# Reading a Nanobody's Interface with a Winged Helix-Turn-Helix Regulator

The surface this nanobody covers is built largely from helices, with strands and loops at its edges, and it mixes aromatic, aliphatic and charged side chains. It belongs to a winged helix-turn-helix transcriptional regulator from Actinomycetes, and the sequence used here may be a single domain of that protein.

Target sequence: MALPRTYESQNCSIARSLEVVGDRWTLLVIRSAFEGVRRFDDFQDVLGVARNVLTDRLNRLCDEGIMRRVPYQVRPERHEYRLTRKGVELWPAMMTLLMWGDRHYAPEGAPGDRRPSGL

Starting nanobody: QVQLQESGGGLVQAGGSLRLSCAASGSIFGIYAMGWYRQAPGKLRELVAAILDDGGTIYADSVKGRFTISRDNAKNTVYLQMNSLKAEDTAVYYCNAVANVDGNWIPYWGQGTQVTVSS

This is the structural model for those sequences.
């Protein structure tokens, strides 16, 4: 018997939030948007994710009002993805997740990226 | 474009106090969050404190009870009152703001200010 693919049997706001942002890559798409990535090909380049997966994640984020499409070219029509106010309200959650990850999983003393430019 | 200017860093004895300030300037349509990160030599950067536009605050566990973040929305300025300073607080402190410029919510960073706590 396969487990449910949704959390419909869970009655909590964390479960409801995971229905929106809990799929693989979704939070990294949001992180990239906070870092100024706006165009499909740039998201794909930064994340290395398959085109169909990225399409699904961006469509879902737009359907949920976390991101919005903004045209920047008419012929052919091209648009970029920008965070909405609803989307930017995820900033504190992203920062606390980053802090937790740094505390428990980041290599100690490594000379890697220690600049504040990373989310 | 947004520029963040930190001030108030310096040398202080253990047990002492400092107050950091950071003013945001530029074509800003709104600031969702302002805050402070720090980085000591050979260590990963860490969030110290953040304050949201509704007054909500986030503090790292290591500074709770000793540091207080506040913001002056009329001046687009964030303050960090640092009391009971310890040697472990020695770091470069970076100001951060999640700001809207021309419809884009993007984190902006200051150049940093040195805080040194002597024994």
């Amino acid at each position: 018997m396969a487990l449910p693919r949704t959390y419909e049997s869970q009655n909590c706001s964390i479960a409801r939030s995971l229905e929106v942002v809990g799929d693989r890559w979704t939070l990294l798409v949001i992180r990239s948007a906070f870092e100024g990535v706006r165009r499909f090909d740039d998201f794909q380049d930064v994340l290395g994710v398959a085109r169909n997966v990225l399409t699904d994640r961006l469509n879902r984020l737009c359907d949920e009002g976390i991101m919005r499409r903004v045209p920047y070219q008419v012929r052919p029509e091209r648009h970029e993805y920008r965070l909405t106010r609803k989307g930017v309200e995820l900033w504190p959650a992203m920062m606390t997740l980053l802090m937790w990850g740094d505390r428990h999983y980041a290599p100690e003393g490594a000379p890697g990226d220690r600049r504040p430019s990373g989310l | 474009q947004v520029q963040l200017q930190e001030s108030g860093g310096g040398l202080v004895q253990a047990g002492g106090s400092l107050r950091l300030s950071c003013a945001a300037s530029g074509s800003i349509f709104g600031i969702y969050a302002m805050g402070w990160y720090r980085q000591a030599p050979g260590k990963l950067r860490e969030l110290v404190a953040a304050i949201l536009d509704d007054g909500g605050t986030i503090y790292a566990d290591s500074v709770k009870g000793r540091f207080t973040i506040s913001r002056d929305n009329a001046k687009n300025t964030v303050y960090l009152q640092m009391n009971s300073l310890k040697a472990e607080d020695t770091a470069v402190y970076y100001c951060n703001a999640v700001a809207n410029v021309d419809g884009n919510w993007i984190p902006y960073w200051g150049q940093g200010t040195q805080v040194t706590v002597s024994s």

Every complex here is a computed model, so structures and binding outcomes alike are predictions, not measurements.

At the start, the binder's Y32 in CDR1, L52, D53 and I58 in CDR2, and V98 and W105 in CDR3 meet the target helix that runs through R85, V88, W91 and P92. Other CDR3 residues reach target F34 and R82, while the framework touches target M95 and P116. Each variant is made from the best design so far, called the template, and compared with it.

## G103D

What happens when G103 in CDR3 becomes aspartate? Predicted affinity is higher. The glycine only grazes target R68 and R82, whereas D103 makes backbone hydrogen bonds with both and a salt bridge with R68. A carboxylate suits this positively charged patch of strand, which probably explains the gain. G103D enters the template.

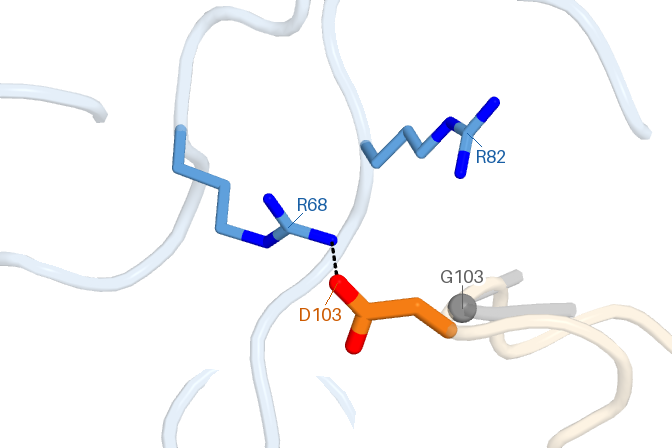
G103D beside target R68 and R82, with the old side chain in gray, the new one in orange and target residues in blue. Throughout, dashed lines are the polar contacts of just the one model drawn; the discussion ignores those that don't recur across predictions.

## D53W

How does tryptophan fare in place of D53 in CDR2? The variant is predicted to bind worse. Aspartate forms a salt bridge with target R85, but tryptophan, for all its size, hardly meets that arginine. The likely cost is giving up a polar partner for R85 without gaining any packing. D53 stays.

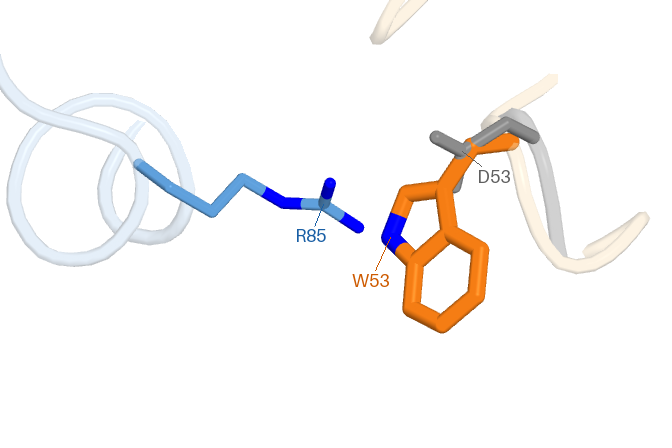
D53W next to target R85.

## P107E

What follows from exchanging P107 in CDR3 for glutamate? The mutation is predicted to boost binding. Like the proline, E107 rests against target F34, but it adds a hydrogen bond between their backbones and a hydrogen bond to target W91. Elsewhere, binder V98 gains contact with target F34 and binder I106 with target G36, while binder Y37 leaves target M95.

Proline has no amide hydrogen to donate, so replacing it may free the backbone to pair with the target, and a carboxylate can accept a hydrogen bond from tryptophan's ring NH. Either could contribute. P107E is carried forward.

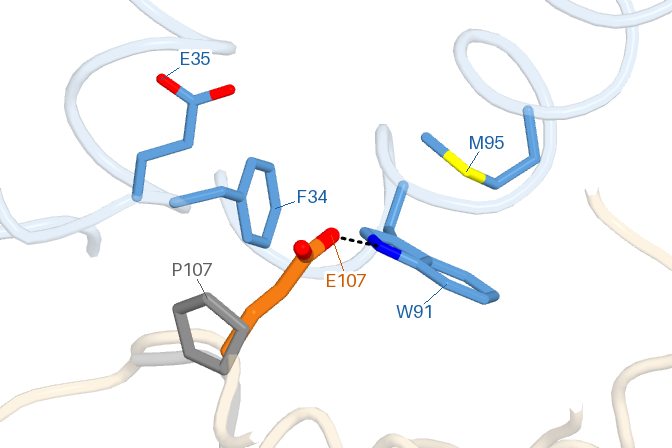
P107E among target F34, E35, W91 and M95.

## G30E/Y32F/A99L

What do G30E and Y32F in CDR1 do together with A99L in CDR3? Predicted affinity is about the same. E30 forms a salt bridge with target R85, where glycine had no lasting contact. F32 keeps the tyrosine's packing against target R85, V88, E89 and P92 and adds W91, while position 99 stays off the target before and after.

Binder N104 also gains a hydrogen bond to target R38, and binder D102 loses its backbone hydrogen bond to target R82. These changes may cancel, or each may matter little. The template stands.

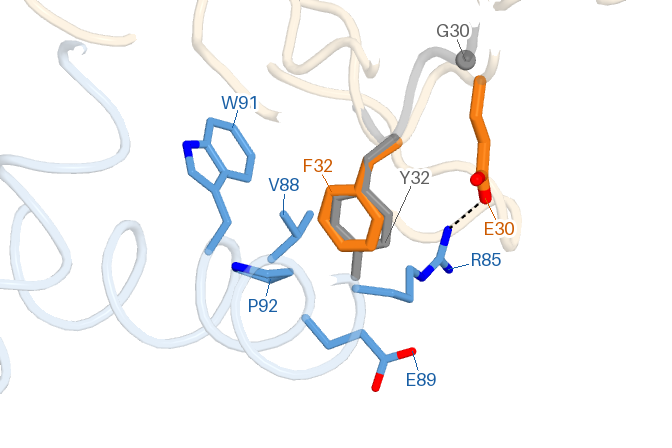
Y32F and G30E with target R85, V88, E89, W91 and P92.

## Y32Q

What if Y32 in CDR1 becomes glutamine? Predicted affinity is far lower. Tyrosine lies across target R85, V88, E89 and P92, but the glutamine variant cannot be placed reliably on the target, so its contacts are unknown. A flexible polar side chain is presumably a poor substitute for a broad ring against this helix. The template keeps Y32.

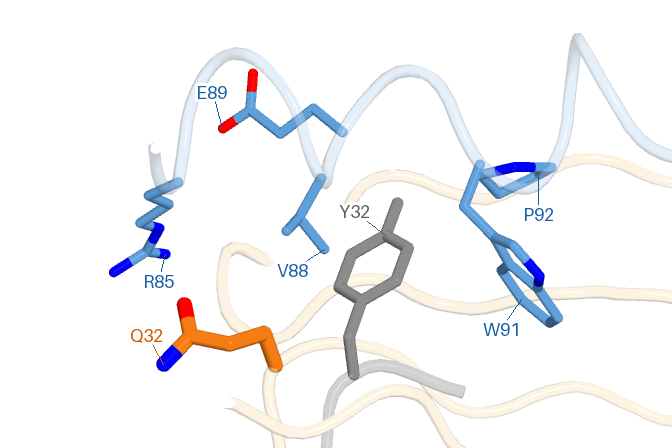
Y32Q with target R85, V88, E89, W91 and P92.

## G30E

What does G30E in CDR1 do on its own? It is predicted to be tolerated, with no clear gain. Glutamate again forms the salt bridge to target R85 that glycine cannot, while binder I58 loses contact with target M99. An exposed ion pair may barely repay the cost of shedding water, particularly when the arginine already has a partner in binder D53. The mutation is not kept.

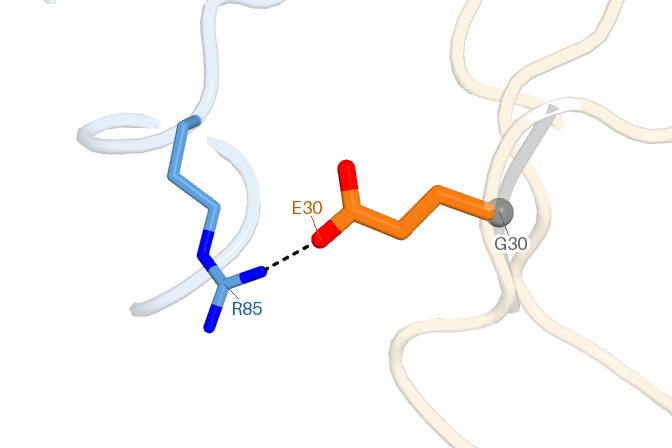
G30E beside target R85.

## Y32K/A50R/D103G

How does the design respond to Y32K, A50R and D103G, one in each CDR? The combination is strongly disfavored by the calculation, and no dependable bound arrangement emerges. In the template, Y32 covers the target helix, A50 sits against target W91, and D103 engages target R68 and R82.

The variant removes a ring, puts a long cation in a small residue's place and undoes an earlier gain, all while becoming more positive opposite several target arginines. Any of these could hurt, and their effects cannot be separated. None is adopted.

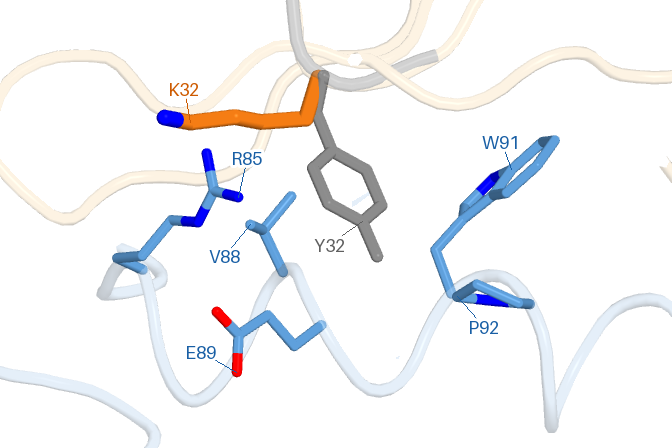
Y32K, with the variant laid onto the earlier design's pose, near target R85, V88, E89, W91 and P92.

## Y32L

How does leucine compare with Y32 in CDR1? This variant is predicted to bind far worse. L32 touches target V88 and W91 but gives up the tyrosine's contacts with R85, E89 and P92, and binder I106 loses target G36. Hydrophobicity alone appears insufficient: the position seems to need the reach and flat face of an aromatic ring. Tyrosine remains.

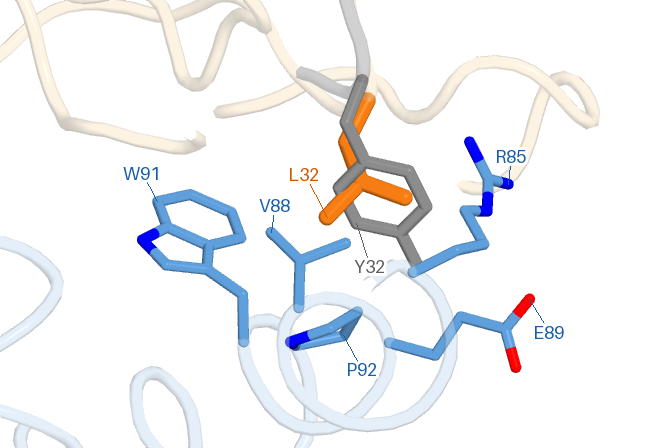
Y32L with target R85, V88, E89, W91 and P92.

## D102L

What comes of replacing D102 in CDR3 with leucine? The mutation is predicted to diminish binding sharply. The backbone hydrogen bond to target R82 fades to a glancing contact, and binder I58 loses target M99.

Each of those contacts disappears in an earlier variant without penalty, so they do not explain a drop this large. Aspartate might support the loop's shape or supply useful negative charge near the target's arginines. D102 is retained.

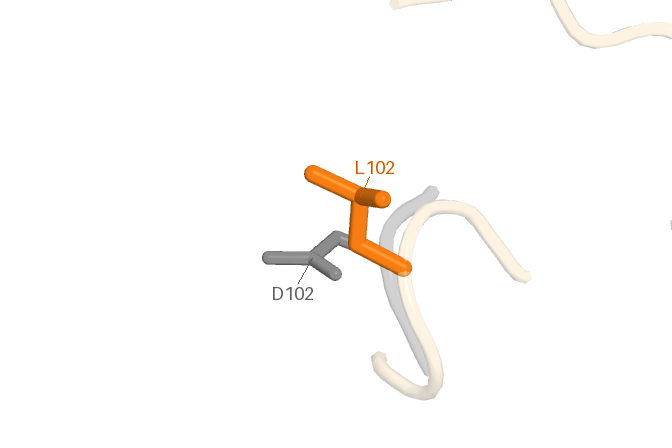
D102L, with no target residue close enough to be drawn.

## N104R

What does arginine do in place of N104 in CDR3? It is predicted to be severely damaging. Asparagine rests against target R82, whereas the arginine variant yields no trustworthy complex. With target R38 also nearby, a longer, positive side chain plausibly brings repulsion, crowding or both. The template is unchanged.

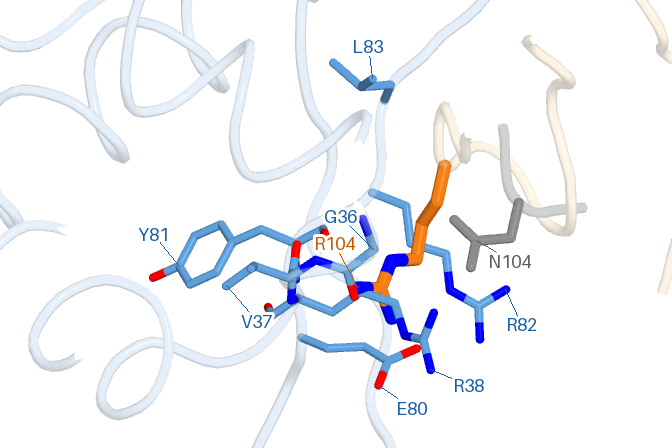
N104R, with the variant laid onto the earlier design's pose, near target residues including R38, E80 and R82.

## N104D

And what if the same N104 becomes aspartate? Predicted affinity hardly moves. D104 still lies against target R82 and gains a salt bridge with target R38, but it also sits near the like charge of target E80. Binder W105 adds a backbone hydrogen bond to target R38, and binder I106 meets target E35. Attraction and repulsion may offset each other in this patch of mixed charge. N104 stays.

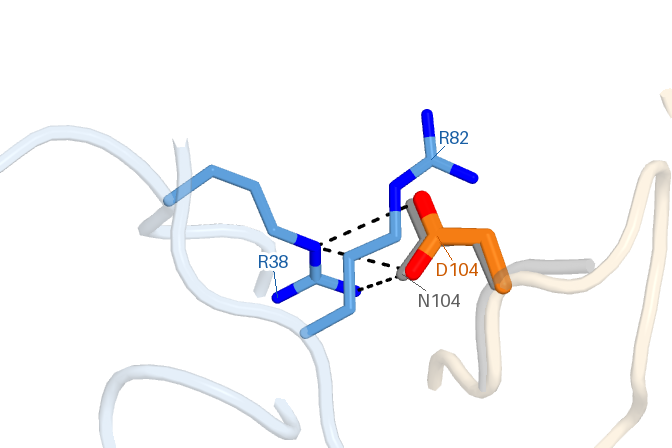
N104D with target R38 and R82.

## Y59I

What is the effect of turning Y59 in CDR2 into isoleucine? The calculation favors neither version. Both side chains only brush target M99, so there is apparently little interaction to lose or gain. The template keeps its tyrosine.

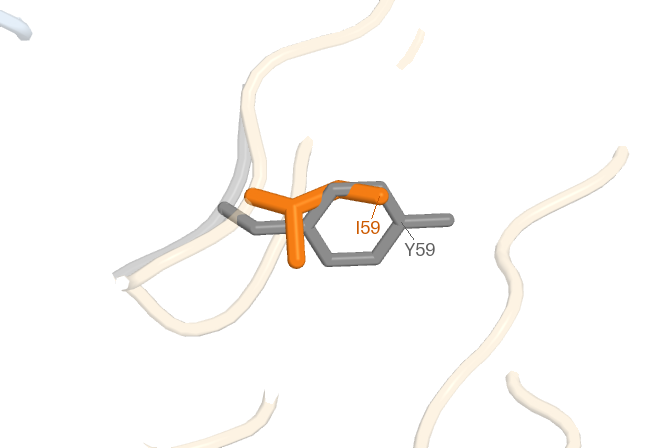
Y59I, with no target residue near enough to appear.

## F29E/Y32F/I106G

What happens when F29E and Y32F in CDR1 are combined with I106G in CDR3? The set is predicted to be advantageous. Position 29 has no lasting target contact as either residue. F32 preserves the tyrosine's contacts and adds target W91. G106 gives up the isoleucine's packing against target G36 and only skims target F34 and R38.

Nearby, binder N104 gains a hydrogen bond to target R38, and binder W105 gains a backbone hydrogen bond to that arginine and packing against target T84. Binder D102 loses its backbone hydrogen bond to target R82. Glycine may let CDR3 settle differently, and E29 may complement the target's arginines from a distance, but this variant cannot assign credit. All three mutations join the template.

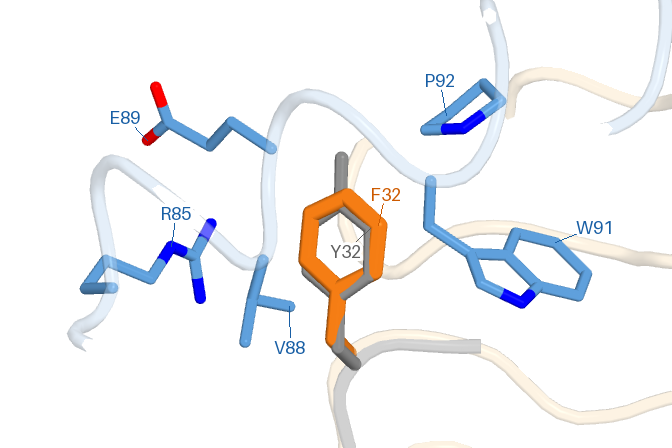
Y32F against target R85, V88, E89, W91 and P92.

## Y59R

How does arginine fare in place of Y59 in CDR2? The variant is predicted to bind about as well as the template. The tyrosine's faint contact with target M99 disappears, and arginine finds no stable partner. As with isoleucine, the result suggests a position at the margin of the interface. Y59R is left behind.

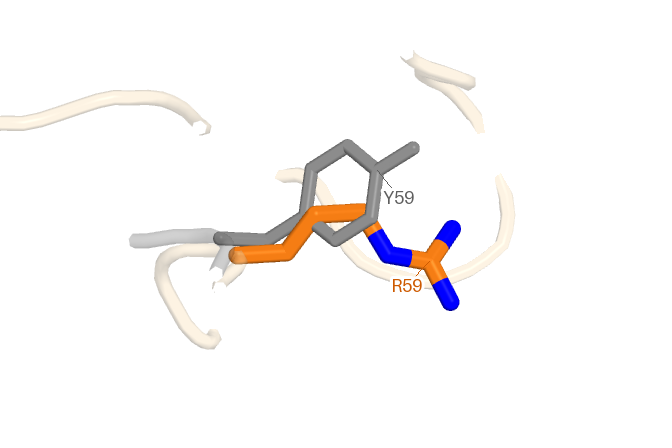
Y59R, with no target residue within drawing range.

## D53Q

What if D53 in CDR2 becomes glutamine? Predicted affinity is essentially unchanged. A hydrogen bond to target R85 replaces the salt bridge, and binder F32 loses contact with target W91. Set beside D53W, this suggests that a polar partner for the arginine matters more than a full negative charge. The template retains aspartate.

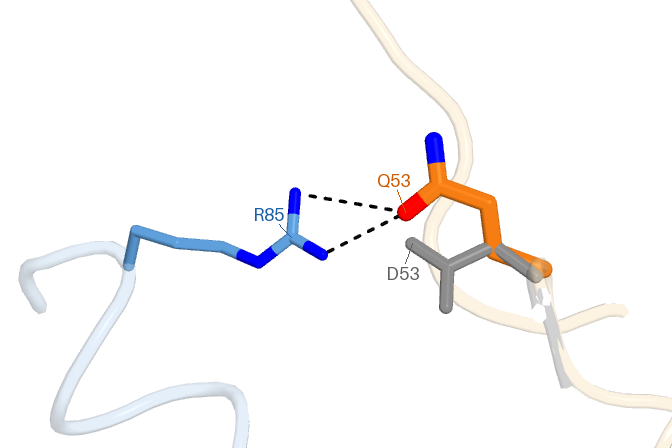
D53Q beside target R85.

## I58L

What results from swapping I58 in CDR2 for its isomer, leucine? The swap is predicted to be neutral. Isoleucine contacts target P92 and M99, while leucine keeps only P92. A similarly sized hydrophobic side chain seems sufficient, and the methionine contact looks dispensable, as it does with G30E. I58 stays.

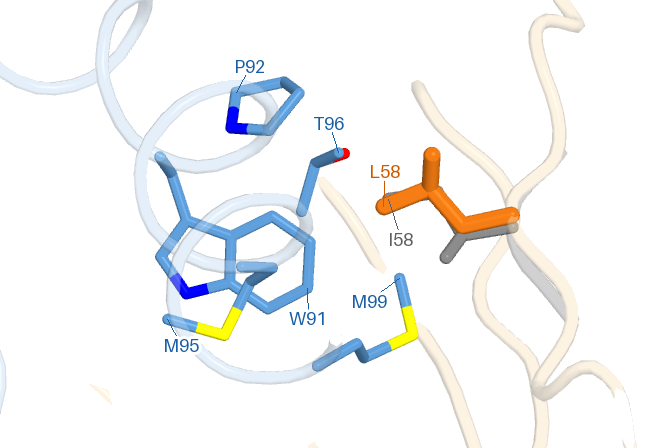
I58L near target W91, P92, M95, T96 and M99.

## V98S

How does the design respond when V98 in CDR3 becomes serine? Predicted affinity is much lower. Valine nestles against target F34 and W91, whereas serine makes only a passing contact with target V88. Binder F32 and A33 also lose target W91, and binder E107 loses its backbone pairing with target F34.

A small polar side chain is a poor match for these aromatic rings, and the wider losses suggest that valine also helps seat the surrounding loops. V98 is kept.

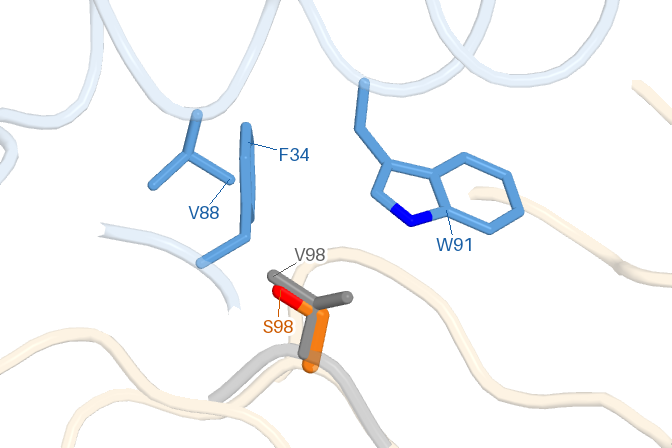
V98S with target F34, V88 and W91.

## Y108K

What does lysine do in place of Y108 in CDR3? It is predicted to be tolerated, without benefit. Neither residue holds a contact with the target, which probably explains why so large a chemical change matters so little. Binder W105 loses its packing against target T84 at no evident cost. The template stands.

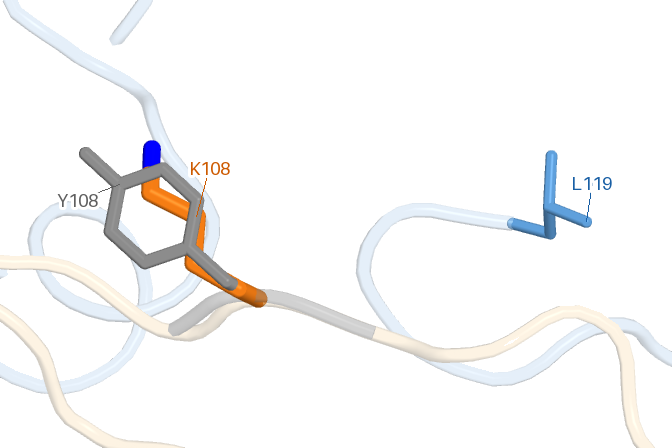
Y108K near target L119.

## F32Y

What happens if F32 in CDR1 returns to tyrosine? Predicted binding stays about level. Tyrosine covers target R85, V88, E89 and P92 as phenylalanine does, losing only W91. Either ring therefore seems to serve, and the gain from F29E/Y32F/I106G more likely comes from F29E, I106G or the two together. The template keeps F32.

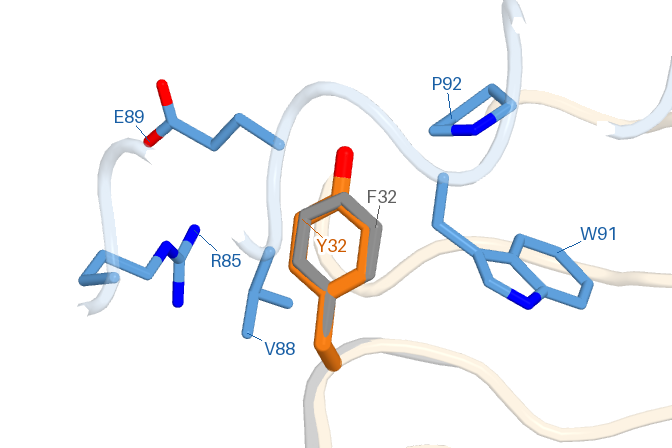
F32Y with target R85, V88, E89, W91 and P92.

## The resulting design

The best design overall carries F29E/Y32F/G103D/I106G/P107E. It is predicted to bind far better than the starting nanobody, and its interface is modeled with confidence.

Final sequence: QVQLQESGGGLVQAGGSLRLSCAASGSIEGIFAMGWYRQAPGKLRELVAAILDDGGTIYADSVKGRFTISRDNAKNTVYLQMNSLKAEDTAVYYCNAVANVDDNWGEYWGQGTQVTVSS

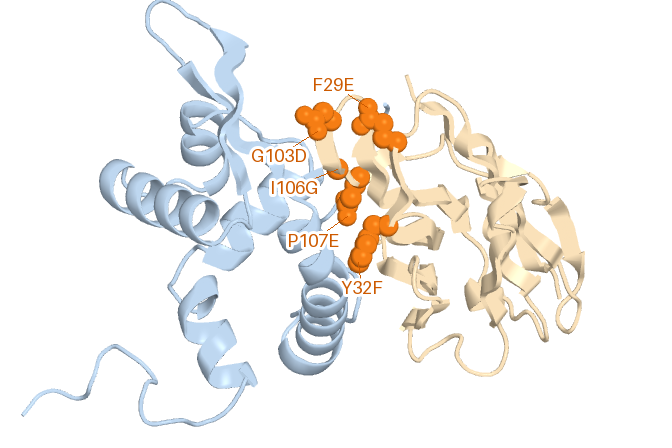
The whole final complex, with the target in pale blue, the binder in pale orange and side chains that differ from the start as orange spheres.

## What this target wants from a binder

At the center, the predictions favor close nonpolar packing on target F34, V88, W91 and P92. That means an aromatic ring at binder position 32, either phenylalanine or tyrosine, and a hydrophobic side chain such as valine at 98. Position 58 accepts isoleucine or leucine. Binder A33, A50, L52 and W105 complete this surface, and the framework extends it through L44, R45, L47, W109 and a salt bridge from D61 to target R103, though none of these is tested alone.

Around the center, the predictions favor acidic or neutral polar partners for the target's arginines: aspartate at binder position 103 for target R68 and R82, aspartate or glutamine at 53 for target R85, and asparagine or aspartate at 104 for target R38. They also favor glutamate at 107, which hydrogen bonds with target F34 and W91, and keeping aspartate at 102, for reasons the contacts leave unclear. E29 and G106 are supported only in combination.

The calculations argue against losing the ring at binder position 32, putting serine at 98, replacing the aspartates at 53 or 102 with bulky hydrophobic residues, and placing arginine at 104. Changes at the peripheral positions 59 and 108 make little difference, and a new salt bridge, as at 30 or 104, does not by itself ensure higher predicted affinity.